The site on this target, an NTF2 fold domain-containing protein from Gammaproteobacteria, poses a problem of mixed chemistry. Its strands and loops set acidic side chains among arginines, tyrosines and aliphatic groups, so a binder has to cover nonpolar surface while replacing the water around any polar group it buries. The binder here is an antibody Fv, with residues numbered sequentially along each chain. Every structure and every effect on binding described below comes from computation, not from experiment.

Target sequence: MEKIYESRIVDEFEGWDGDKTYELDNGSIWKLVSYKYQYRYKYRPKAVIYRNNGSYYLEVEGMGEALRVYRL

Starting Fv: VH: EVQLVQSGAEVKKPGSSVKVSCKASGGTFSKYAISWVRQAPGQGLEWMGGIIPIFGETNYAQKFQGRVTITADESTSTAYMELSSLRSEDTAVYYCARGVGSSFAGFDSWGQGTLVTVSS VL: NFMLTQPHSVSESPGKTVTISCTRSSGDIEIFVVYWYQQRPGSAPTTVIYRTNERPSGVPDRFSGSIDSSSNSASLTISGLKTEDEADYYCQSVDIDSTERVFGGGTKLTVL

Predicted structure:
Amino acid sequence: MEKIYESRIVDEFEGWDGDKTYELDNGSIWKLVSYKYQYRYKYRPKAVIYRNNGSYYLEVEGMGEALRVYRL
Amino acid sequence: EVQLVQSGAEVKKPGSSVKVSCKASGGTFSKYAISWVRQAPGQGLEWMGGIIPIFGETNYAQKFQGRVTITADESTSTAYMELSSLRSEDTAVYYCARGVGSSFAGFDSWGQGTLVTVSS
Amino acid sequence: NFMLTQPHSVSESPGKTVTISCTRSSGDIEIFVVYWYQQRPGSAPTTVIYRTNERPSGVPDRFSGSIDSSSNSASLTISGLKTEDEADYYCQSVDIDSTERVFGGGTKLTVL
Repeated sequence: MEKIYESRIVDEFEGWDGDKTYELDNGSIWKLVSYKYQYRYKYRPKAVIYRNNGSYYLEVEGMGEALRVYRL
Repeated sequence: EVQLVQSGAEVKKPGSSVKVSCKASGGTFSKYAISWVRQAPGQGLEWMGGIIPIFGETNYAQKFQGRVTITADESTSTAYMELSSLRSEDTAVYYCARGVGSSFAGFDSWGQGTLVTVSS
Repeated sequence: NFMLTQPHSVSESPGKTVTISCTRSSGDIEIFVVYWYQQRPGSAPTTVIYRTNERPSGVPDRFSGSIDSSSNSASLTISGLKTEDEADYYCQSVDIDSTERVFGGGTKLTVL
């Protein structure tokens, strides 16, 4: 997977929720492709966007494996 | 609806420091990113750095690392930018600007600007 | 680091449409967002486009923003040009590692 940028989540991050959006500190907004729920509180955690075979993945510090996302 | 009001113009000698203030009113202060952007005469805009007051998180442009210090006072809703070791090329208008939430990515409100002139 | 390249100047007649380009030198513009600021002579900048294509409250709908992935560029489009639109326009974006906020060189819009 190619790292295409590295930033932070804006404001509070409350973990994975397929109904939520994730704004990064470059202004982009992302949403999980698949439904997932995993509560975890973090403030402005580090976040990385990867690209692989035309798909995007969001990795958040301390949340484990990068999850597939799409840009809004 | 938020207003950013900056301190008045200053004239400085080379080698000195300047500290510009930016007071926020009409909105929330602590969780919003406040950035500093300067504009030399006849030139474009240049980002210097910023702060998120609630935990004192700062972010500095590499060009200014070591010369700029950005601070905030939550009790007065005021951000400060201090630039040290001034040179004539630091003559510029210095703006404060507020992001949306804790974002340094872009700005939705701007202060009126503070002219800092560095001359002997 | 990266650069944002804008034309130095553009001009167009009242009532017409102008487009100001902003080309990003590295990093895919489709995944980065672009902000646009208007600065009238002697005044502080104001934000006219937020997050590539969003208008802040109070900005007329004749201002619009867009992305062209093939040229790795963003555009500010102003339709129904008015003499009051005469100003400098700056695009701005963030570096790949989020350490820098970079402005374009600015474009002087003249309404003739």

Each variant is built on, and compared with, the best design so far, called the parent.

## Variant 1: light Glu30Trp/Ile31Met

In CDR-L1, light Glu30 hydrogen-bonds through its backbone to target Arg71, while light Ile31 rests against target Ile4, Tyr5, Trp30 and Tyr56. With Glu30Trp/Ile31Met, the Fv is predicted to bind less tightly, so the parent stays.

The tryptophan keeps the backbone bond and lies against target Tyr56 and Arg71. The methionine gains a backbone bond to Arg71 but leaves Tyr5 and Tyr56, and farther away some contacts with target Asp25 disappear. These losses may outweigh the gains, though neither mutation can be blamed alone.

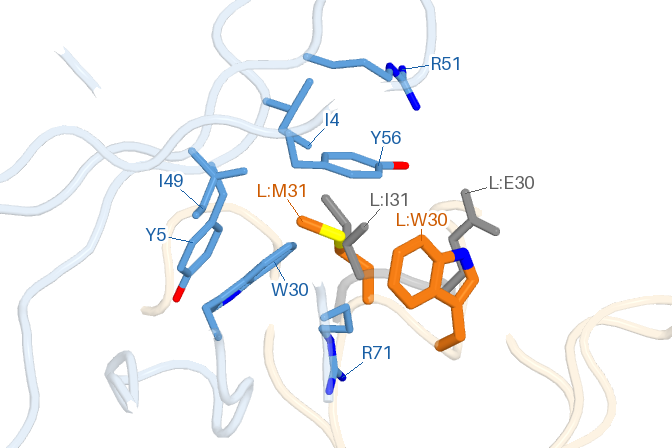
Light Glu30Trp/Ile31Met, with old side chains in gray, new ones in orange, and target residues including Ile4, Tyr5, Trp30, Tyr56 and Arg71 in blue. Each close-up shows one of several predicted models, with close polar atoms joined by dashes; the text counts only contacts that most of the models share.

## Variant 2: light Val33Leu

Light Val33, also in CDR-L1, sits against target Gly27. Bearing Val33Leu, the Fv is expected to bind far less strongly, and the mutation is dropped.

The modelled complex is too uncertain for its contacts to be read. Packing against glycine means lying close to the target's backbone, so there may be no room for a longer side chain.

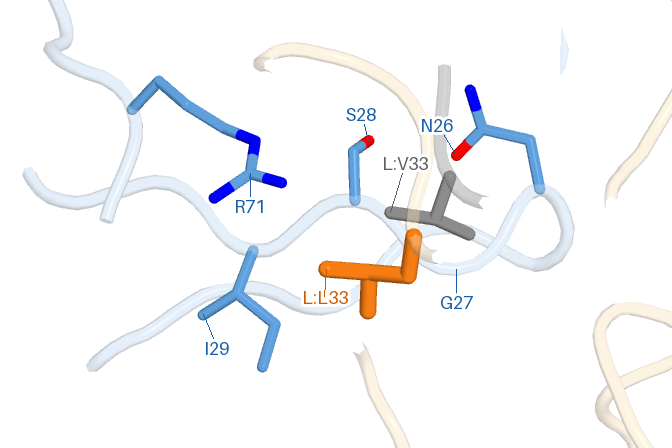
Light Val33Leu with target Asn26, Gly27, Ser28 and Ile29.

## Variant 3: heavy Phe104Gln

Heavy Phe104 in CDR-H3 leans on target Asp25 and hydrogen-bonds to it through the backbone. The predicted affinity of the Phe104Gln variant comes out behind the parent's.

Glutamine only grazes Asp25. Heavy Ala105 loses its backbone bond to that residue, and heavy Glu57 its salt bridge to target Arg8. The ring probably helps seat the loop in a way that a flexible, polar side chain cannot.

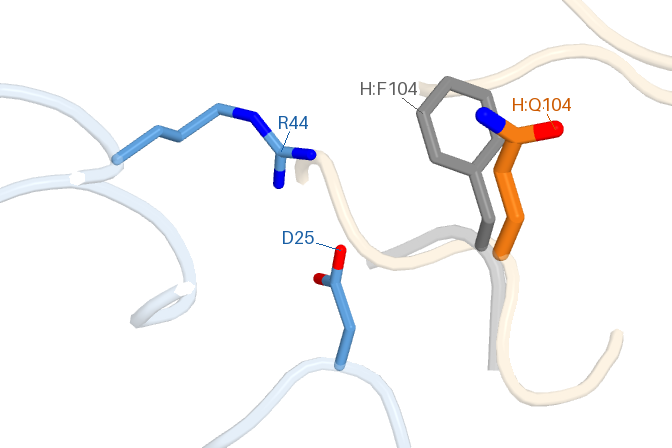
Heavy Phe104Gln with target Asp25 and Arg44.

## Variant 4: light Val33Glu

This mutation puts a charge where light Val33 meets target Gly27. With Val33Glu, the Fv is predicted to bind much less tightly, and valine stays.

No reliable binding arrangement emerges. Repulsion from nearby target Glu23 is possible, but since neutral leucine also fares badly, size or shape is the simpler explanation.

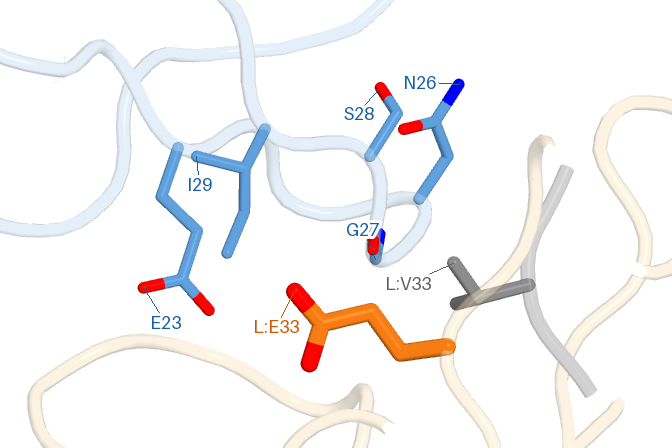
Light Val33Glu with target Glu23, Asn26, Gly27 and Ile29.

## Variant 5: heavy Phe104Tyr

Phe104Tyr adds a hydroxyl to the heavy-chain ring that lies against target Asp25. Bearing it, the Fv is expected to bind less strongly than the parent.

Tyrosine makes only glancing contact with target Asp25 and Arg44. The heavy chain also loses salt bridges to target Glu12 and Arg8 and a backbone bond to Asp11, which suggests that accommodating the hydroxyl shifts several loops.

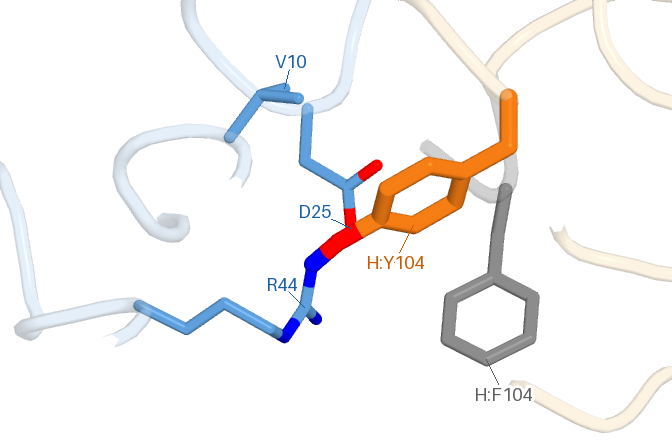
Heavy Phe104Tyr with target Val10, Asp25 and Arg44.

## Variant 6: heavy Phe104His

Here a smaller, polar ring replaces heavy Phe104 against target Asp25. Set against the parent, the Phe104His variant falls behind in computed affinity, so phenylalanine remains.

Histidine scarcely reaches Asp25. Despite some new contacts elsewhere, heavy Ala105 and light Arg101 lose hydrogen bonds to that target residue. Aromatic character alone seems insufficient to hold this region together.

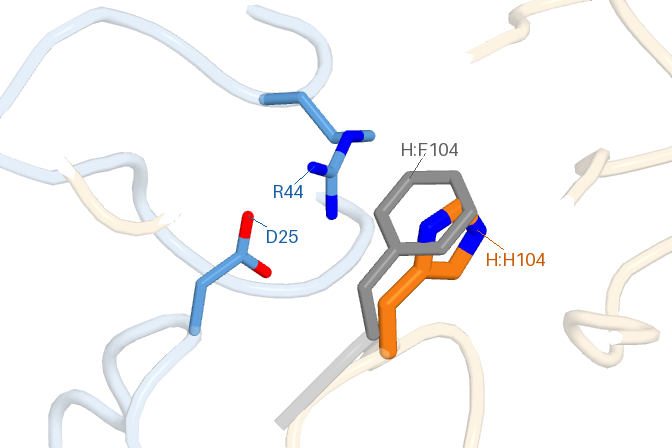
Heavy Phe104His with target Asp25 and Arg44.

## Variant 7: light Arg51Asp

Light Arg51 in CDR-L2 forms a salt bridge with target Glu23 and lies across Gly27 and Ile29. With Arg51Asp, predicted binding is far weaker, and the parent stands.

The Fv cannot be placed on the target with confidence. A likely cause is that aspartate turns attraction to Glu23 into repulsion and is too short to replace arginine's packing.

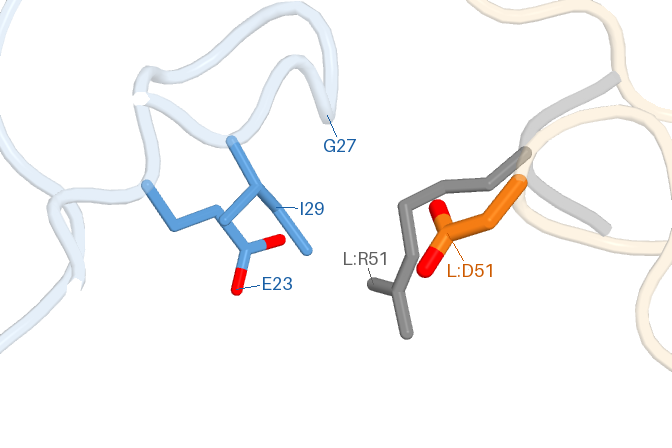
Light Arg51Asp with target Glu23, Gly27 and Ile29.

## Variant 8: heavy Gly101Lys

Heavy Gly101 in CDR-H3 only brushes target Asp11. Bearing Gly101Lys, the Fv is predicted to bind more strongly, and this variant becomes the parent.

The lysine runs along target Val10 and Asp11 and forms a salt bridge with Glu23, although heavy Ser102 stops packing against target Arg44. The gain plausibly draws on both parts of lysine: its hydrocarbon stem covers surface that glycine cannot, and its charged tip meets an acid.

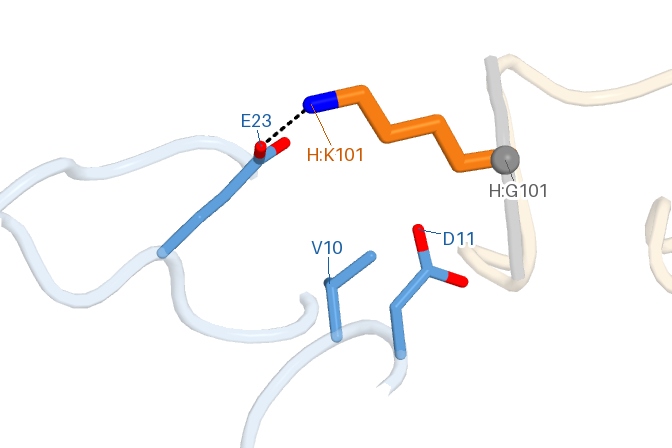
Heavy Gly101Lys with target Val10, Asp11 and Glu23.

## Variant 9: light Ile31Leu/Ile96Ser

In this parent, light Ile31 touches target Ile4, Trp30 and Tyr56 and makes a backbone hydrogen bond to Asn26. Light Ile96 in CDR-L3 pairs backbone to backbone with target Glu6. The modelled affinity of the Ile31Leu/Ile96Ser variant comes out ahead, and both mutations are carried forward.

Leucine packs only against Tyr56, and its backbone now bonds to target Arg71. Serine preserves the Glu6 pairing, which needs no large side chain. The contacts do not clearly explain the gain, and the mutations' separate effects are unknown.

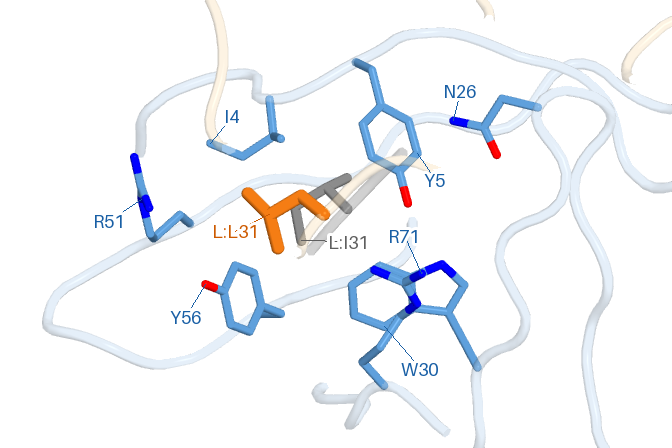
Light Ile31Leu with target Ile4, Asn26, Trp30, Tyr56 and Arg71.

## Variant 10: heavy Glu57Ala/light Glu30Trp

Heavy Glu57 in CDR-H2 forms salt bridges with target Arg8 and Arg44, while the backbone of light Glu30 bonds to target Arg71. With heavy Glu57Ala/light Glu30Trp, the Fv is predicted to bind less tightly, and neither mutation is kept.

Alanine makes no lasting contact, while tryptophan again adds packing against target Tyr56 and Arg71. The lost salt bridges are a plausible cost, but the tryptophan, also present in variant 1, could contribute.

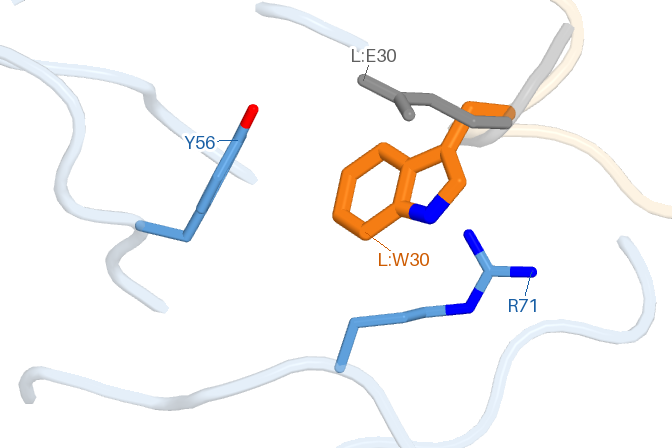
Light Glu30Trp with target Tyr56 and Arg71.

## Variant 11: heavy Ala105Tyr

Heavy Ala105 in CDR-H3 touches target Asn26 and bonds through its backbone to Asp25. Bearing Ala105Tyr, the Fv is expected to bind less strongly, so alanine stays.

Tyrosine still meets Asn26 but loses the backbone bond. Heavy Phe104 and light Arg101 also give up contacts with Asp25, and heavy Ser103 leaves target Val10. The bulky ring probably pushes the loop out of position.

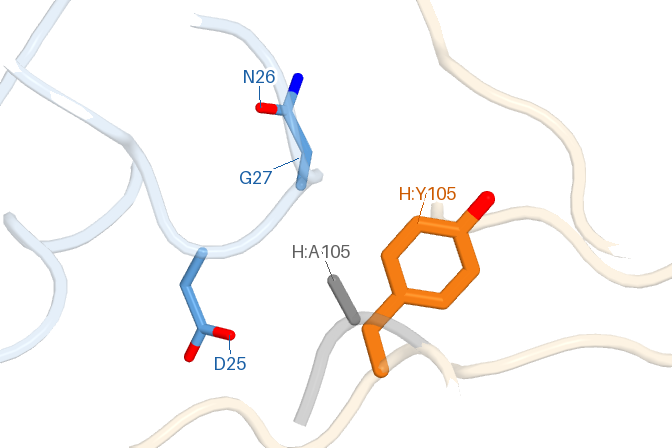
Heavy Ala105Tyr with target Asp25, Asn26 and Gly27.

## Variant 12: heavy Phe55Asp

Heavy Phe55 in CDR-H2 rests on target Tyr43. The predicted affinity of the Phe55Asp variant comes out about even, and the parent is retained.

Aspartate also lies against Tyr43. Tolerance of so different a side chain suggests that this contact depends little on the phenyl ring.

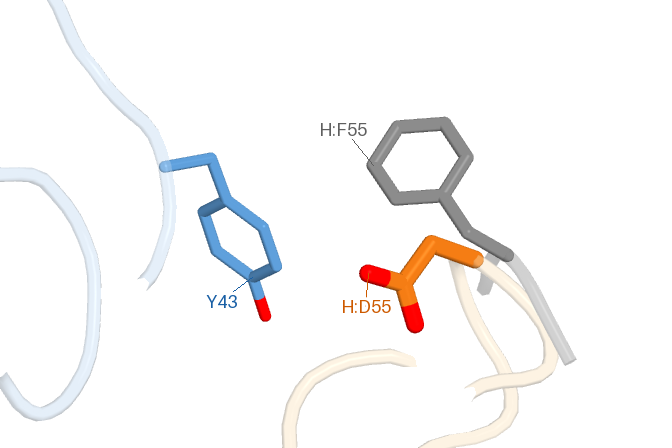
Heavy Phe55Asp with target Tyr43.

## Variant 13: light Arg51Ile

A neutral, branched side chain replaces light Arg51, which pairs with target Glu23 and covers Gly27 and Ile29. With Arg51Ile, the Fv is computed to bind less tightly, and arginine stays.

Isoleucine retains only a faint contact with Gly27. The penalty is milder than aspartate's, although the parents differ. This fits the idea that losing the salt bridge and packing is costly, and reversing the charge more so.

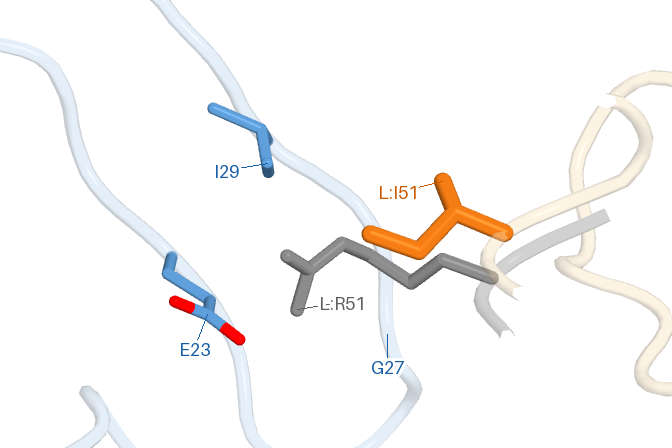
Light Arg51Ile with target Glu23, Gly27 and Ile29.

## Variant 14: heavy Phe104Tyr

Phe104Tyr returns on the current parent, where heavy Phe104 still leans on target Asp25 and bonds to it through the backbone. Bearing this mutation, the Fv is again predicted to bind less strongly, so it is set aside.

This time the backbone bond survives and only the packing goes. Every replacement tried here loses that packing, making it the likeliest shared cause.

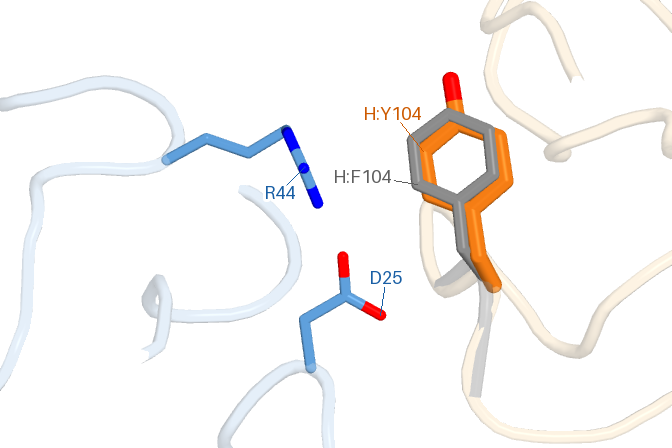
Heavy Phe104Tyr with target Asp25 and Arg44.

## Variant 15: heavy Val100Lys

Heavy Val100 in CDR-H3 has no persistent contact with the target. In computed affinity, the Val100Lys variant comes out ahead and becomes the parent.

Lysine has no such contact either, so the contacts leave the gain unexplained. Long-range attraction to the target's acidic residues, or an effect on loop shape, is conceivable.

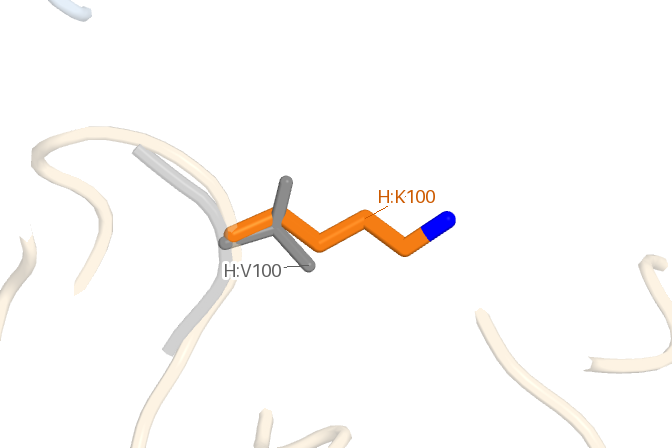
Heavy Val100Lys, with no target residue near enough to be drawn.

## Variant 16: light Phe32Ile

Light Phe32 in CDR-L1 lies against target Tyr5 and makes a backbone hydrogen bond to Arg71. With Phe32Ile, the Fv is predicted to bind about as tightly, and the parent is kept.

Isoleucine trades those contacts for a backbone bond to Tyr5. Light Ser98 lets go of target Ser7, and light Arg101 loses its bond to the backbone of target Asp25. The contacts alone do not show why these changes balance.

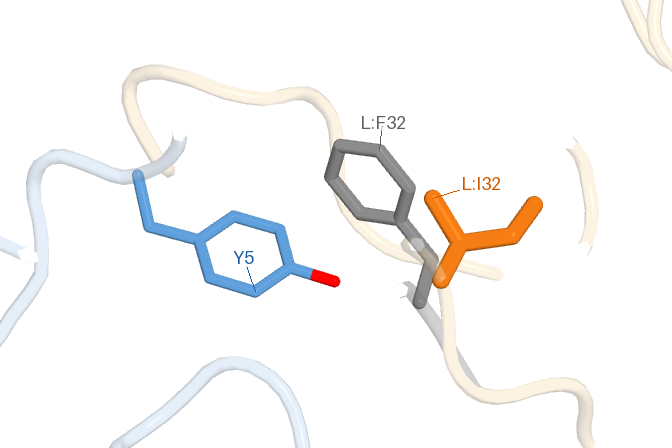
Light Phe32Ile with target Tyr5.

## The resulting design

The best design overall is variant 15, which carries heavy Val100Lys/Gly101Lys and light Ile31Leu/Ile96Ser. It is predicted to bind far better than the starting Fv, and its interface is modelled with confidence.

Final Fv: VH: EVQLVQSGAEVKKPGSSVKVSCKASGGTFSKYAISWVRQAPGQGLEWMGGIIPIFGETNYAQKFQGRVTITADESTSTAYMELSSLRSEDTAVYYCARGKKSSFAGFDSWGQGTLVTVSS VL: NFMLTQPHSVSESPGKTVTISCTRSSGDIELFVVYWYQQRPGSAPTTVIYRTNERPSGVPDRFSGSIDSSSNSASLTISGLKTEDEADYYCQSVDSDSTERVFGGGTKLTVL

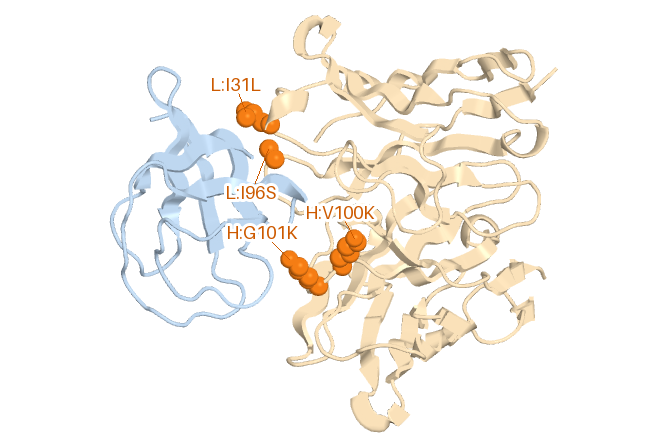
The whole final complex, with the target in pale blue, the Fv in pale orange, and side chains that differ from the start as orange spheres.

The predictions favor a binder that fits closely around target Asp25, Asn26 and Gly27 and meets the site's acids with positive charge. That means phenylalanine at heavy 104, a small residue such as alanine at heavy 105, and compact valine at light 33. Arginine at light 51 and lysine at heavy 101 pair with target Glu23, while heavy Ser103 and light Arg101 hold Asp25. Lysine is also favored at heavy 100, without steady contact.

Around this core, the modelled interface pairs heavy Glu57 with target Arg8 and Arg44, and heavy Lys31 with target Glu12. Leucine at light 31 and serine at light 96 are favored together, while heavy 55 tolerates aspartate and light 32 isoleucine. The predictions argue against longer side chains at light 33, more polar ones at heavy 104, a bulky ring at heavy 105, and removing or, above all, reversing the charge at light 51.